# An antibody against a DUF86 protein, side chain by side chain

Our target is a DUF86 domain-containing protein from Thermocrinis, or possibly just one domain of it. The site we are looking at is mostly helical, with a few loop residues, and it mixes hydrophobic side chains with polar and charged ones. The binder is an antibody Fv.

Here is the target: MSKKRKDWRLYLLDMLECIKRIENYVEGLSYEQFLMDDKTKDAVVRNIEIIGEAARNIPKEIQTRYSHIPWAEIISTRHVIAHDYFDLDYEIIWSIIVQDIPVLKRELELILKEINNQPSFDL

And here is the starting design: VH: EVKLVESGPELKKPGETVKISCKASGFTLTKYAINWVKQAPGKGLKWMGWITTRWGFRTYADDFKGRFAFSLETSASTAYLQINNLKNEDTATYFCARDERGLFSLYYWGQGTTLTVSS VL: DIVMTQAPATLSVTPGDRVSLSCRASQSIGTNLYWYQQKSHESPRLLLKYASTLESGIPSRFSGSGSGSDFTLTINSVEPEDVGMYYCQNFHDLQMTFGGGTKLEIK

Co-folded model of the target and the binder:
């Protein structure tokens, strides 16, 4: 019951909400300003991790339908950005913010638009 | 010193496949997107697309959807451009170039790989 | 997608001339415009970012202006070493587009 298609749409919305939060947190910041802002760094990392966890809950058949989205890499981001528990690579995190996140946002919005235009998608 | 070093010249026949490499040194490849740019002989620069280096999103310009594929080998610090089913119009110099932290300016360029496709 | 139009196609000048190269976008791109120089048999070289910001190491005789859809690269006093192709490039909606280029040559 927890894996119905209706439920996975909520995970897409969660990913988009996290993206919007990240965009708001870093608005107007340079990379150097981001590096000096421990609160913003922590908030961004938390939302990137939530994006990964939400993506993990997307059914495999949906991931396969949208295989141009790098689901495995998104899901495993924590393992890529951390050398150890206290040693995060903020240059990689910044790259995700400014280059990967805008592409992901566009792709998720296209999925939601497609779903809203095709009521039989649930089946 | 930041460098992008591309593979050497290629001579191919129509219908063949080529894989051009772009080896990064002096920086961590996974922190910067790699763009590919085509320049046919005597012609201007044409953006082919990019690959984001962390999540690996691939974006292709419309003219380069289909036969063109970008990939990364992060353990070798190398980006790749593969062109399948080569055509005569693929004859060009192919550049890799690095974005600068999402500024979408291309400051670092490879030296270019010359591809000649002829029967 | 955005079309970038550069004019003139070829510009023949005398050393010391002040010259202007035009780049027009088919729709507004704000200041998301970049200028490159490419000398014969070389890779492109970034000259300006954000329409008007001079890249480090580029001579001060180069300058840029414009916003929206109409942009200009100015070389205040052309030197013989400035011979080459000049390209504008935009970024818009996750796409990059180069203009067709302007060839700068010495008479």
């Amino acid at each position: 019951m927890s894996k119905k298609r209706k439920d996975w749409r909520l995970y897409l919305l969660d990913m988009l909400e996290c993206i919007k939060r990240i965009e708001n947190y870093v608005e107007g910041l340079s990379y150097e300003q981001f590096l000096m802002d421990d609160k913003t760094k922590d908030a961004v990392v938390r939302n990137i991790e939530i994006i990964g966890e939400a993506a993990r809950n997307i059914p495999k058949e949906i991931q396969t339908r949208y295989s141009h989205i790098p689901w495995a890499e998104i899901i495993s981001t924590r393992h890529v950005i951390a050398h150890d528990y206290f040693d995060l690579d903020y240059e990689i995190i910044w790259s995700i913010i400014v280059q990967d996140i805008p592409v992901l946002k566009r792709e998720l919005e296209l999925i939601l638009k497609e779903i809203n235009n095709q009521p039989s998608f649930d089946l | 010193e930041v460098k992008l070093v591309e593979s050497g010249p290629e001579l191919k026949k129509p219908g063949e496949t080529v894989k051009i490499s772009c080896k990064a040194s002096g920086f961590t490849l996974t922190k910067y997107a790699i763009n590919w740019v085509k320049q046919a002989p005597g012609k201007g620069l044409k953006w082919m697309g990019w690959i984001t280096t962390r999540w690996g999103f691939r974006t292709y310009a419309d003219d380069f959807k289909g036969r063109f594929a970008f990939s990364l080998e992060t353990s070798a610090s190398t980006a790749y451009l593969q062109i399948n089913n080569l055509k005569n119009e693929d004859t060009a110099t192919y550049f890799c170039a690095r974005d600068e932290r999402g500024l979408f300016s291309l400051y670092y360029w490879g030296q270019g790989t010359t591809l000649t496709v002829s029967s | 997608d955005i079309v970038m139009t550069q004019a003139p196609a070829t510009l023949s000048v005398t050393p010391g001339d002040r010259v202007s190269l035009s780049c027009r976008a088919s729709q507004s791109i704000g200041t998301n415009l970049y200028w490159y120089q490419q000398k014969s048999h070389e890779s492109p070289r970034l000259l300006l970012k954000y329409a008007s910001t001079l890249e480090s190491g580029i001579p001060s005789r180069f300058s840029g202006s414009g916003s929206g859809s109409d942009f200009t690269l100015t070389i205040n006093s052309v030197e013989p070493e400035d011979v080459g192709m000049y390209y504008c490039q935009n970024f818009h909606d996750l796409q990059m587009t180069f203009g067709g280029g302007t060839k700068l040559e010495i008479k």

Nothing here is measured in a lab; every structure and every outcome comes from computation. Numbering runs sequentially along each chain and follows no antibody scheme. Binder residues carry the label VH or VL, and the others belong to the target. We compare each variant with the working design, the best so far, and keep its replacements only if it does better.

## The CDR-H2 and CDR-H3 loops and their neighbors

We begin with VH G56->Q/G102->P. The modeled complex suggests that this pair loosens binding relative to the starting design. In CDR-H2, VH position 56 only grazes target D100, whether it is glycine or glutamine. In CDR-H3, VH G102 brushes V98 and Q99, while the proline makes no lasting contact, and VH R101 next door loses its packing on W94. Glycine allows backbone shapes that other residues resist, so either replacement may strain its loop. We keep the starting design.

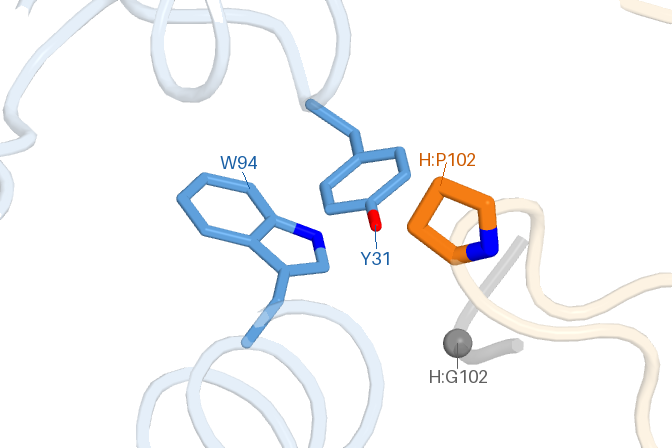
VH G102->P near target Y31 and W94, with the old binder laid onto the new pose, the old side chain in gray, the new one in orange and target residues in blue. These views use one predicted model apiece and draw its polar contacts as dashes; the discussion ignores those that don't recur across predictions.

In the VH G102->L/VL L94->P variant, predicted recognition of the target is far poorer than in the working design. The complex can no longer be placed reliably, so we have no new contacts to read. What we give up is the light touch of VH G102 and the packing of VL L94, in CDR-L3, against target P102, V103 and R106. Proline has less reach than leucine and constrains the backbone, though the other replacement could also be responsible. Neither is kept.

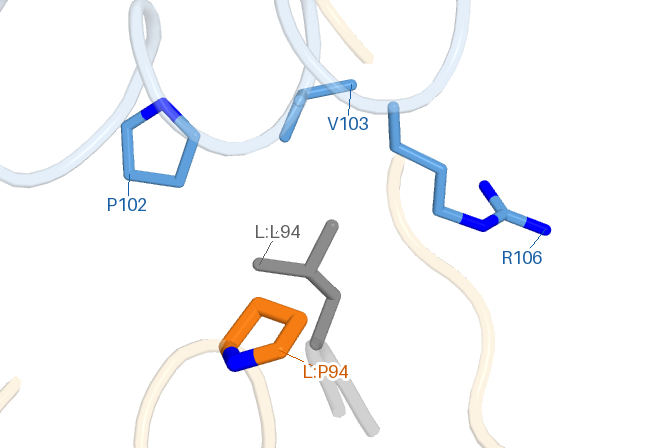
VL L94->P, shown with target P102, V103 and R106.

After VH R54->V/F57->Q, the modeled interface is plausibly more stable. VH R54 lies against target V80, I92 and I96, a hydrophobic setting for a charged residue. Valine gives up V80 but keeps the isoleucines, which suit its chemistry. At VH position 57, glutamine loses the ring's contact with I69, still packs on P70, V103 and L104, and hydrogen-bonds to D100 and to the backbones of D100 and L104.

Nearby, VH T52 gains packing on D100 and VH L103 on Q99, while VH K31 loses its salt bridge to D89 and VH R101 comes away from W94. We cannot divide the credit, and both replacements enter the working design.

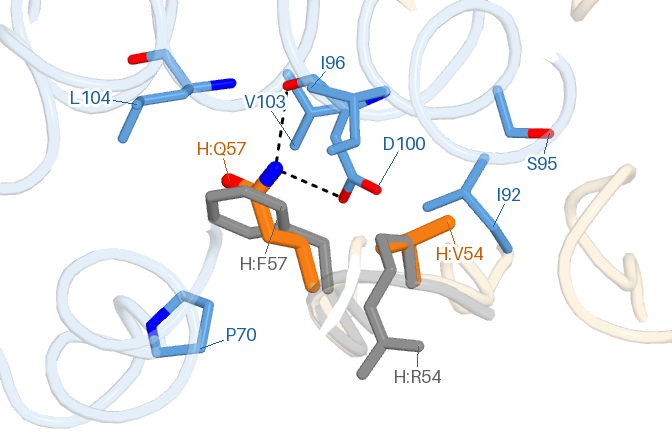
VH R54->V/F57->Q with target P70, I92, I96, D100, V103 and L104.

Now take VH T30->N/Q57->F. The modeled complex suggests that this tightens binding over the working design. In CDR-H1, VH N30 packs on I92, where the threonine only skims I92, S95 and Q99. The returning phenylalanine trades glutamine's hydrogen bonds for packing across I69, P70, D100, V103 and L104. The salt bridge from VH K31 to D89 comes back, and VH W50 packs on Q99.

So those hydrogen bonds are dispensable, at least in this combination. We carry both replacements forward, leaving VH N30 and VH V54 as our differences from the start.

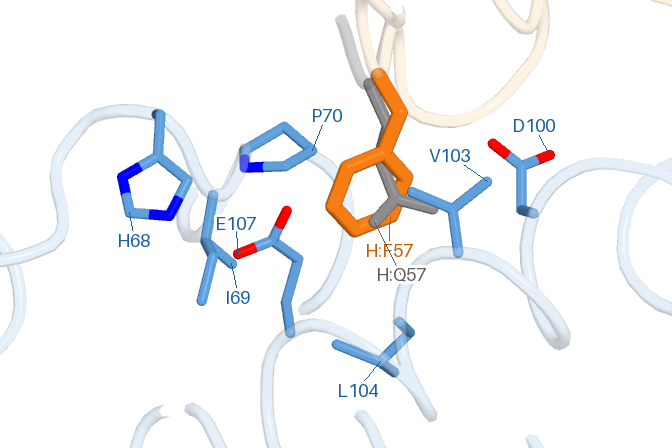
VH Q57->F among target I69, P70, D100, V103 and L104.

## CDR-L3 and the edges of the site

In the VH F57->L/VL D93->N variant, predicted recognition is about equal to that of the working design. Leucine no longer reaches I69 but covers P70, D100, V103 and L104, so a smaller hydrophobic residue seems able to do much of the ring's job. VL D93 makes a backbone hydrogen bond with target R106, whereas the asparagine has only a glancing contact there. With no clear gain, the working design stands.

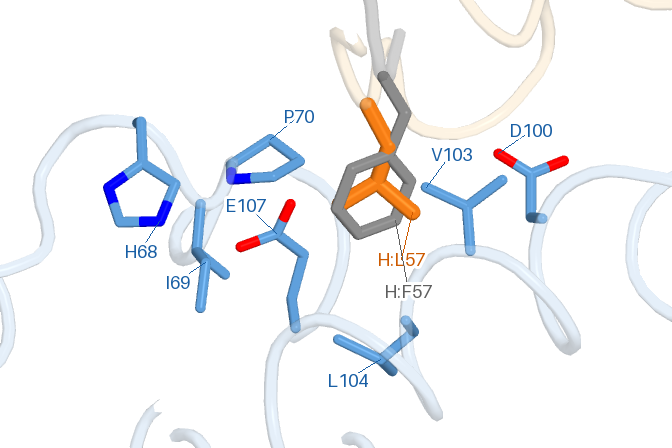
VH F57->L with target I69, P70, D100, V103 and L104.

The modeled interface after VH K31->R/R101->M is plausibly about as stable as before. Arginine at VH position 31 does what lysine does: it forms salt bridges with D89 and E91, packs on E91 and I92, and makes a backbone hydrogen bond with S95. A long, positive side chain suits this acidic patch.

Methionine at VH position 101 loses the arginine's salt bridge to E91 and its packing on Y31, and lies against E91 and W94 instead. VH A33 also loses its packing on Q99. The new hydrophobic contact may offset these losses, but we carry neither replacement forward.

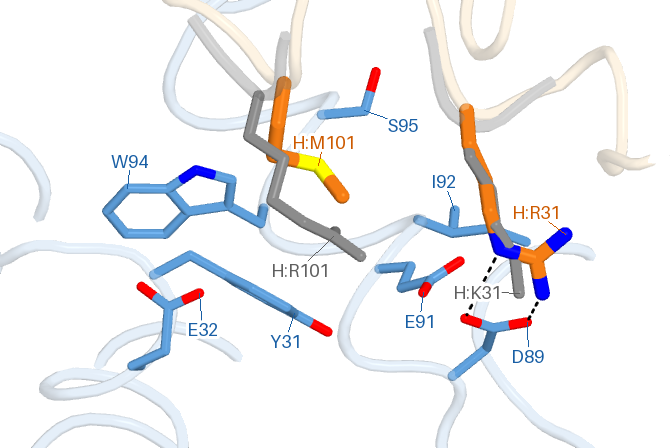
VH K31->R/R101->M with target Y31, D89, E91, I92, W94 and S95.

For VL D93->G/L94->K, the modeled complex suggests much looser binding. The glycine loses the backbone hydrogen bond to R106 and finds no consistent partner. The lysine merely brushes P102 and V103, where leucine packs on both and on R106. A likely reading is that a positive charge sits poorly on a hydrophobic patch beside an arginine, although glycine may also make the loop more mobile. We set this variant aside.

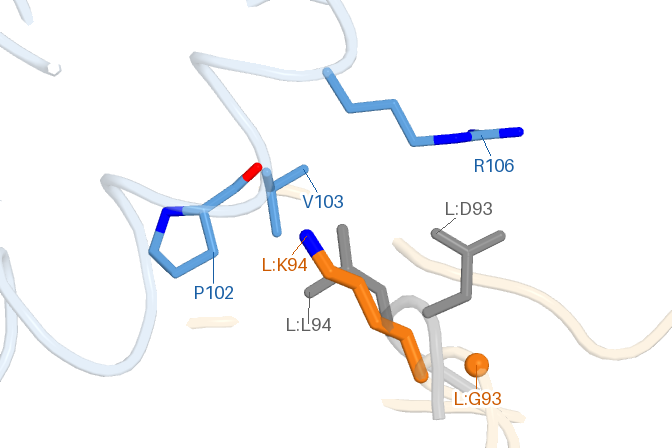
VL D93->G/L94->K facing target P102, V103 and R106.

In the VH S105->A/VL D93->N variant, predicted recognition is improved over the working design. VH position 105, in CDR-H3, has no persistent contact with the target as either serine or alanine. VL N93 again gives up the hydrogen bond to R106, while VH W50 loses packing on Q99 and VH T52 on D100.

The contacts do not explain this gain. An effect on the shape of CDR-H3 is conceivable, but the alanine is never tested alone. Both replacements join the working design.

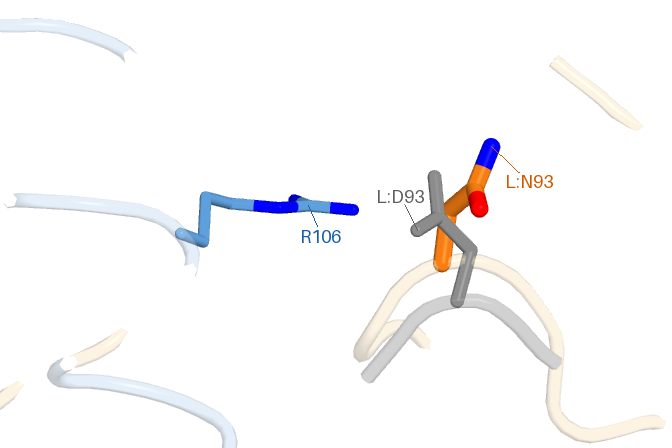
VL D93->N next to target R106.

## CDR-H1 and CDR-H2 against the helices

After VH N30->M/W55->N, the modeled interface is plausibly far less stable, and no dependable pose emerges. In the current working design, VH N30 only skims I92, S95 and Q99. VH W55, by contrast, packs against E73, I74, I96, D100, I101 and L104, hydrogen-bonds to T77, and makes a backbone hydrogen bond with D100. Tryptophan offers a broad nonpolar face together with a ring NH, and asparagine cannot cover that surface. That makes the tryptophan's loss the likelier cause. The working design is unchanged.

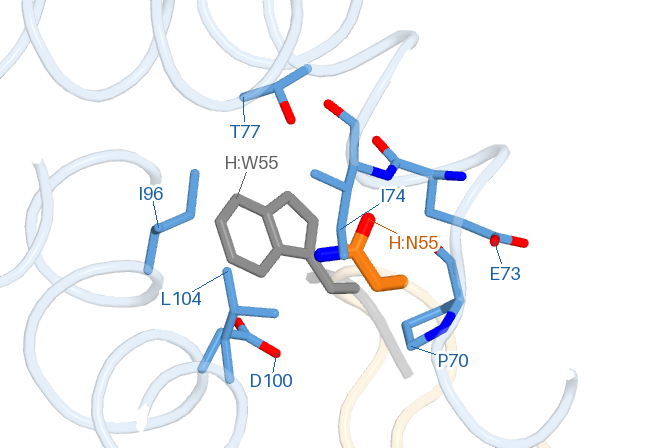
VH W55->N with target E73, I74, T77, I96, D100 and L104, the variant laid onto the earlier design's pose.

With VH Y32->F/V54->R, the modeled complex suggests much looser binding. VH position 32 stays at the fringe of E91 and Q99, with or without its hydroxyl. The arginine regains V80 alongside I92 and I96, and VH R101 gains a backbone hydrogen bond with W94. But backbone hydrogen bonds from VH K31 to S95 and from VH T53 to Q99 disappear, as does the packing of VH W50 on V103.

The bulky, charged arginine may be displacing its neighbors. That would fit the earlier gain with valine, though both comparisons involve a second replacement. We keep VH Y32 and VH V54.

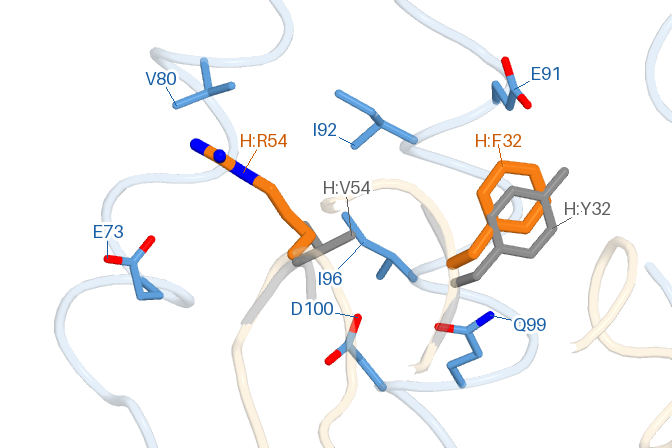
VH Y32->F/V54->R with target V80, E91, I92, I96 and Q99.

In the VH K31->N/F57->Y variant, predicted recognition is far poorer than in the working design. Asparagine hydrogen-bonds to E91 and makes backbone hydrogen bonds with S95 and Q99, but the lysine's salt bridges and packing are gone. Tyrosine keeps the ring's contacts with I69, P70, V103 and L104 and adds E107. VH T52 gains packing on D100, and VH T53 loses a hydrogen bond to Q99. Removing the charge opposite D89 and E91 is a reasonable suspect, but so is the added hydroxyl. Neither replacement stays.

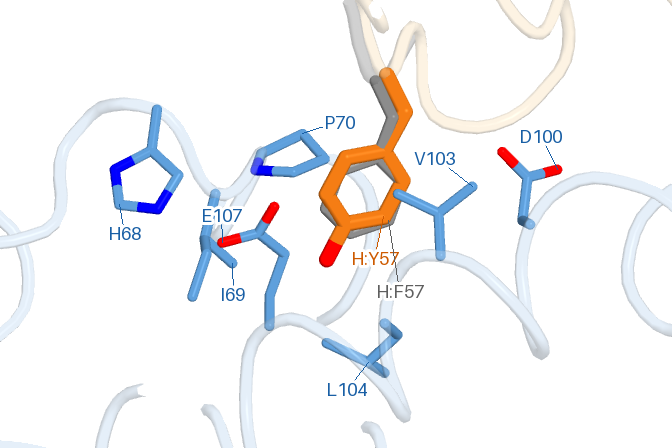
VH F57->Y with target I69, P70, V103, L104 and E107.

The modeled interface after VH F57->Y/L103->I is plausibly much less stable. This time the tyrosine packs on P70, V103 and L104 but misses I69. Isoleucine, which branches closer to the backbone, loses the packing of VH L103 on Q99. VH D99 gains a hydrogen bond to target Q99, yet VH T53 loses its hydrogen bonds to that residue, and VH W50 leaves V103.

Tyrosine now appears in large predicted losses with different partners, which hints that its hydroxyl fits poorly here. We stay with the working design.

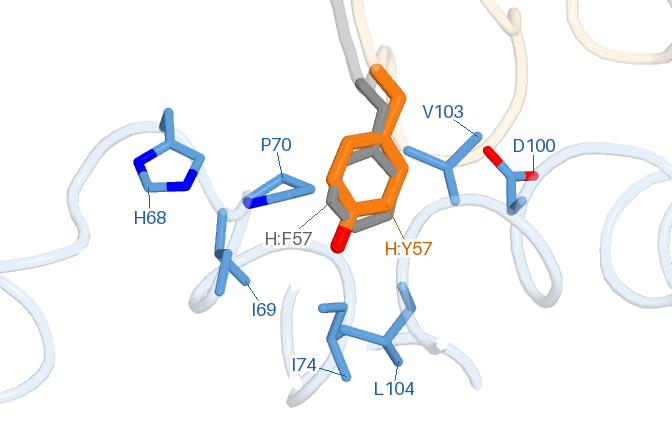
VH F57->Y with target I69, P70, D100, V103 and L104.

For VH T53->I/F57->Q, the modeled complex suggests that binding loosens sharply. VH T53 hydrogen-bonds to Q99, including through a backbone contact, and isoleucine, lacking the hydroxyl, drops out of steady contact. Glutamine again exchanges I69 for hydrogen bonds to D100 and the nearby backbone. VH W50 and VH D99 pick up contacts with Q99, and VH T52 with D100, while VH L103 leaves Q99 and VH R101 leaves W94.

Because this glutamine is part of an earlier improvement, suspicion leans toward the loss of threonine. We keep neither replacement.

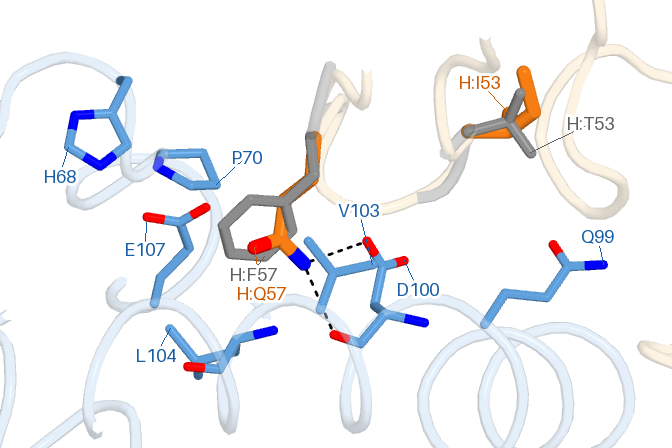
VH T53->I/F57->Q with target P70, Q99, D100, V103 and L104.

In the VH W55->L/VL L94->M variant, predicted recognition is far poorer than in the working design. Methionine preserves the VL contacts with P102, V103 and R106. Leucine at VH position 55 holds on to E73 and D100 but loses I74, I96, I101, L104 and the hydrogen bond to T77. A new salt bridge from VH R101 to E32 does not make up the difference. Being hydrophobic is apparently not enough at this position; size seems to matter too. The working design stands.

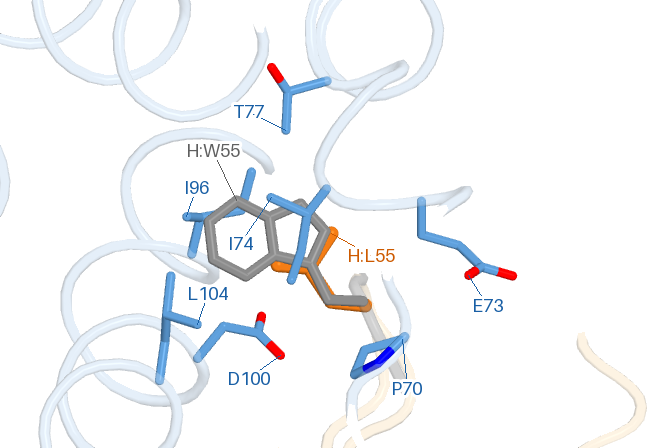
VH W55->L with target E73, I74, T77, I96, D100 and L104.

After VH V54->I/W55->N, the modeled interface is plausibly far less stable, and the antibody has no well-defined placement. Isoleucine is a modest change from the valine that rests on I92 and I96, while asparagine again removes the broad indole ring. We infer that the missing tryptophan dominates, so we learn little about isoleucine, and we keep neither.

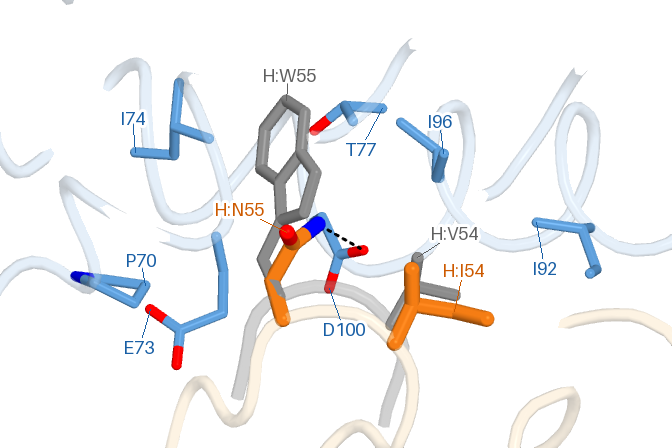
VH V54->I/W55->N with target E73, I74, T77, I92, I96 and D100.

## The interface as a whole

The best design overall carries VH T30->N/R54->V/S105->A and VL D93->N. It is predicted to bind far better than the starting design, and its interface is modeled with confidence.

Its sequence is: VH: EVKLVESGPELKKPGETVKISCKASGFTLNKYAINWVKQAPGKGLKWMGWITTVWGFRTYADDFKGRFAFSLETSASTAYLQINNLKNEDTATYFCARDERGLFALYYWGQGTTLTVSS VL: DIVMTQAPATLSVTPGDRVSLSCRASQSIGTNLYWYQQKSHESPRLLLKYASTLESGIPSRFSGSGSGSDFTLTINSVEPEDVGMYYCQNFHNLQMTFGGGTKLEIK

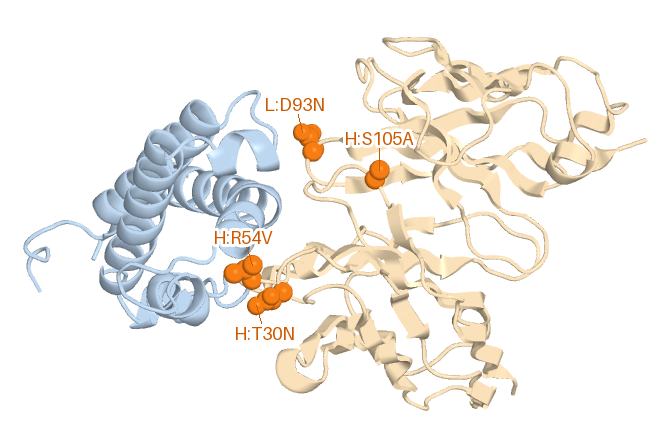
The whole final complex, with the target in pale blue, the binder in pale orange and the side chains that differ from the start as orange spheres.

So what does this target want? Remembering that these replacements all come in pairs, the predictions most consistently favor tryptophan at VH position 55, packed against I74, I96, I101 and L104 and hydrogen-bonded to T77. On either side, they favor a compact valine at VH position 54 against I92 and I96, and phenylalanine at VH position 57 over P70, V103 and L104, where leucine also seems tolerated.

Target Q99 appears best served by the hydrogen bonds of VH T53 and the packing of VH A33, T52 and L103. The acidic D89 and E91 suit lysine or arginine at VH position 31, while VH position 101 seems to accept arginine or methionine beside E91 and W94. VL position 94 favors leucine against P102, V103 and R106. VH N30, VH A105 and VL N93 belong to improved variants, though their individual roles remain unclear.

The predictions argue against shrinking VH W55, and against proline or lysine at VL position 94. They also counsel caution with arginine at VH position 54, tyrosine at VH position 57, and replacements that remove the charge of VH K31, the hydroxyl of VH T53 or the backbone freedom of VH G102.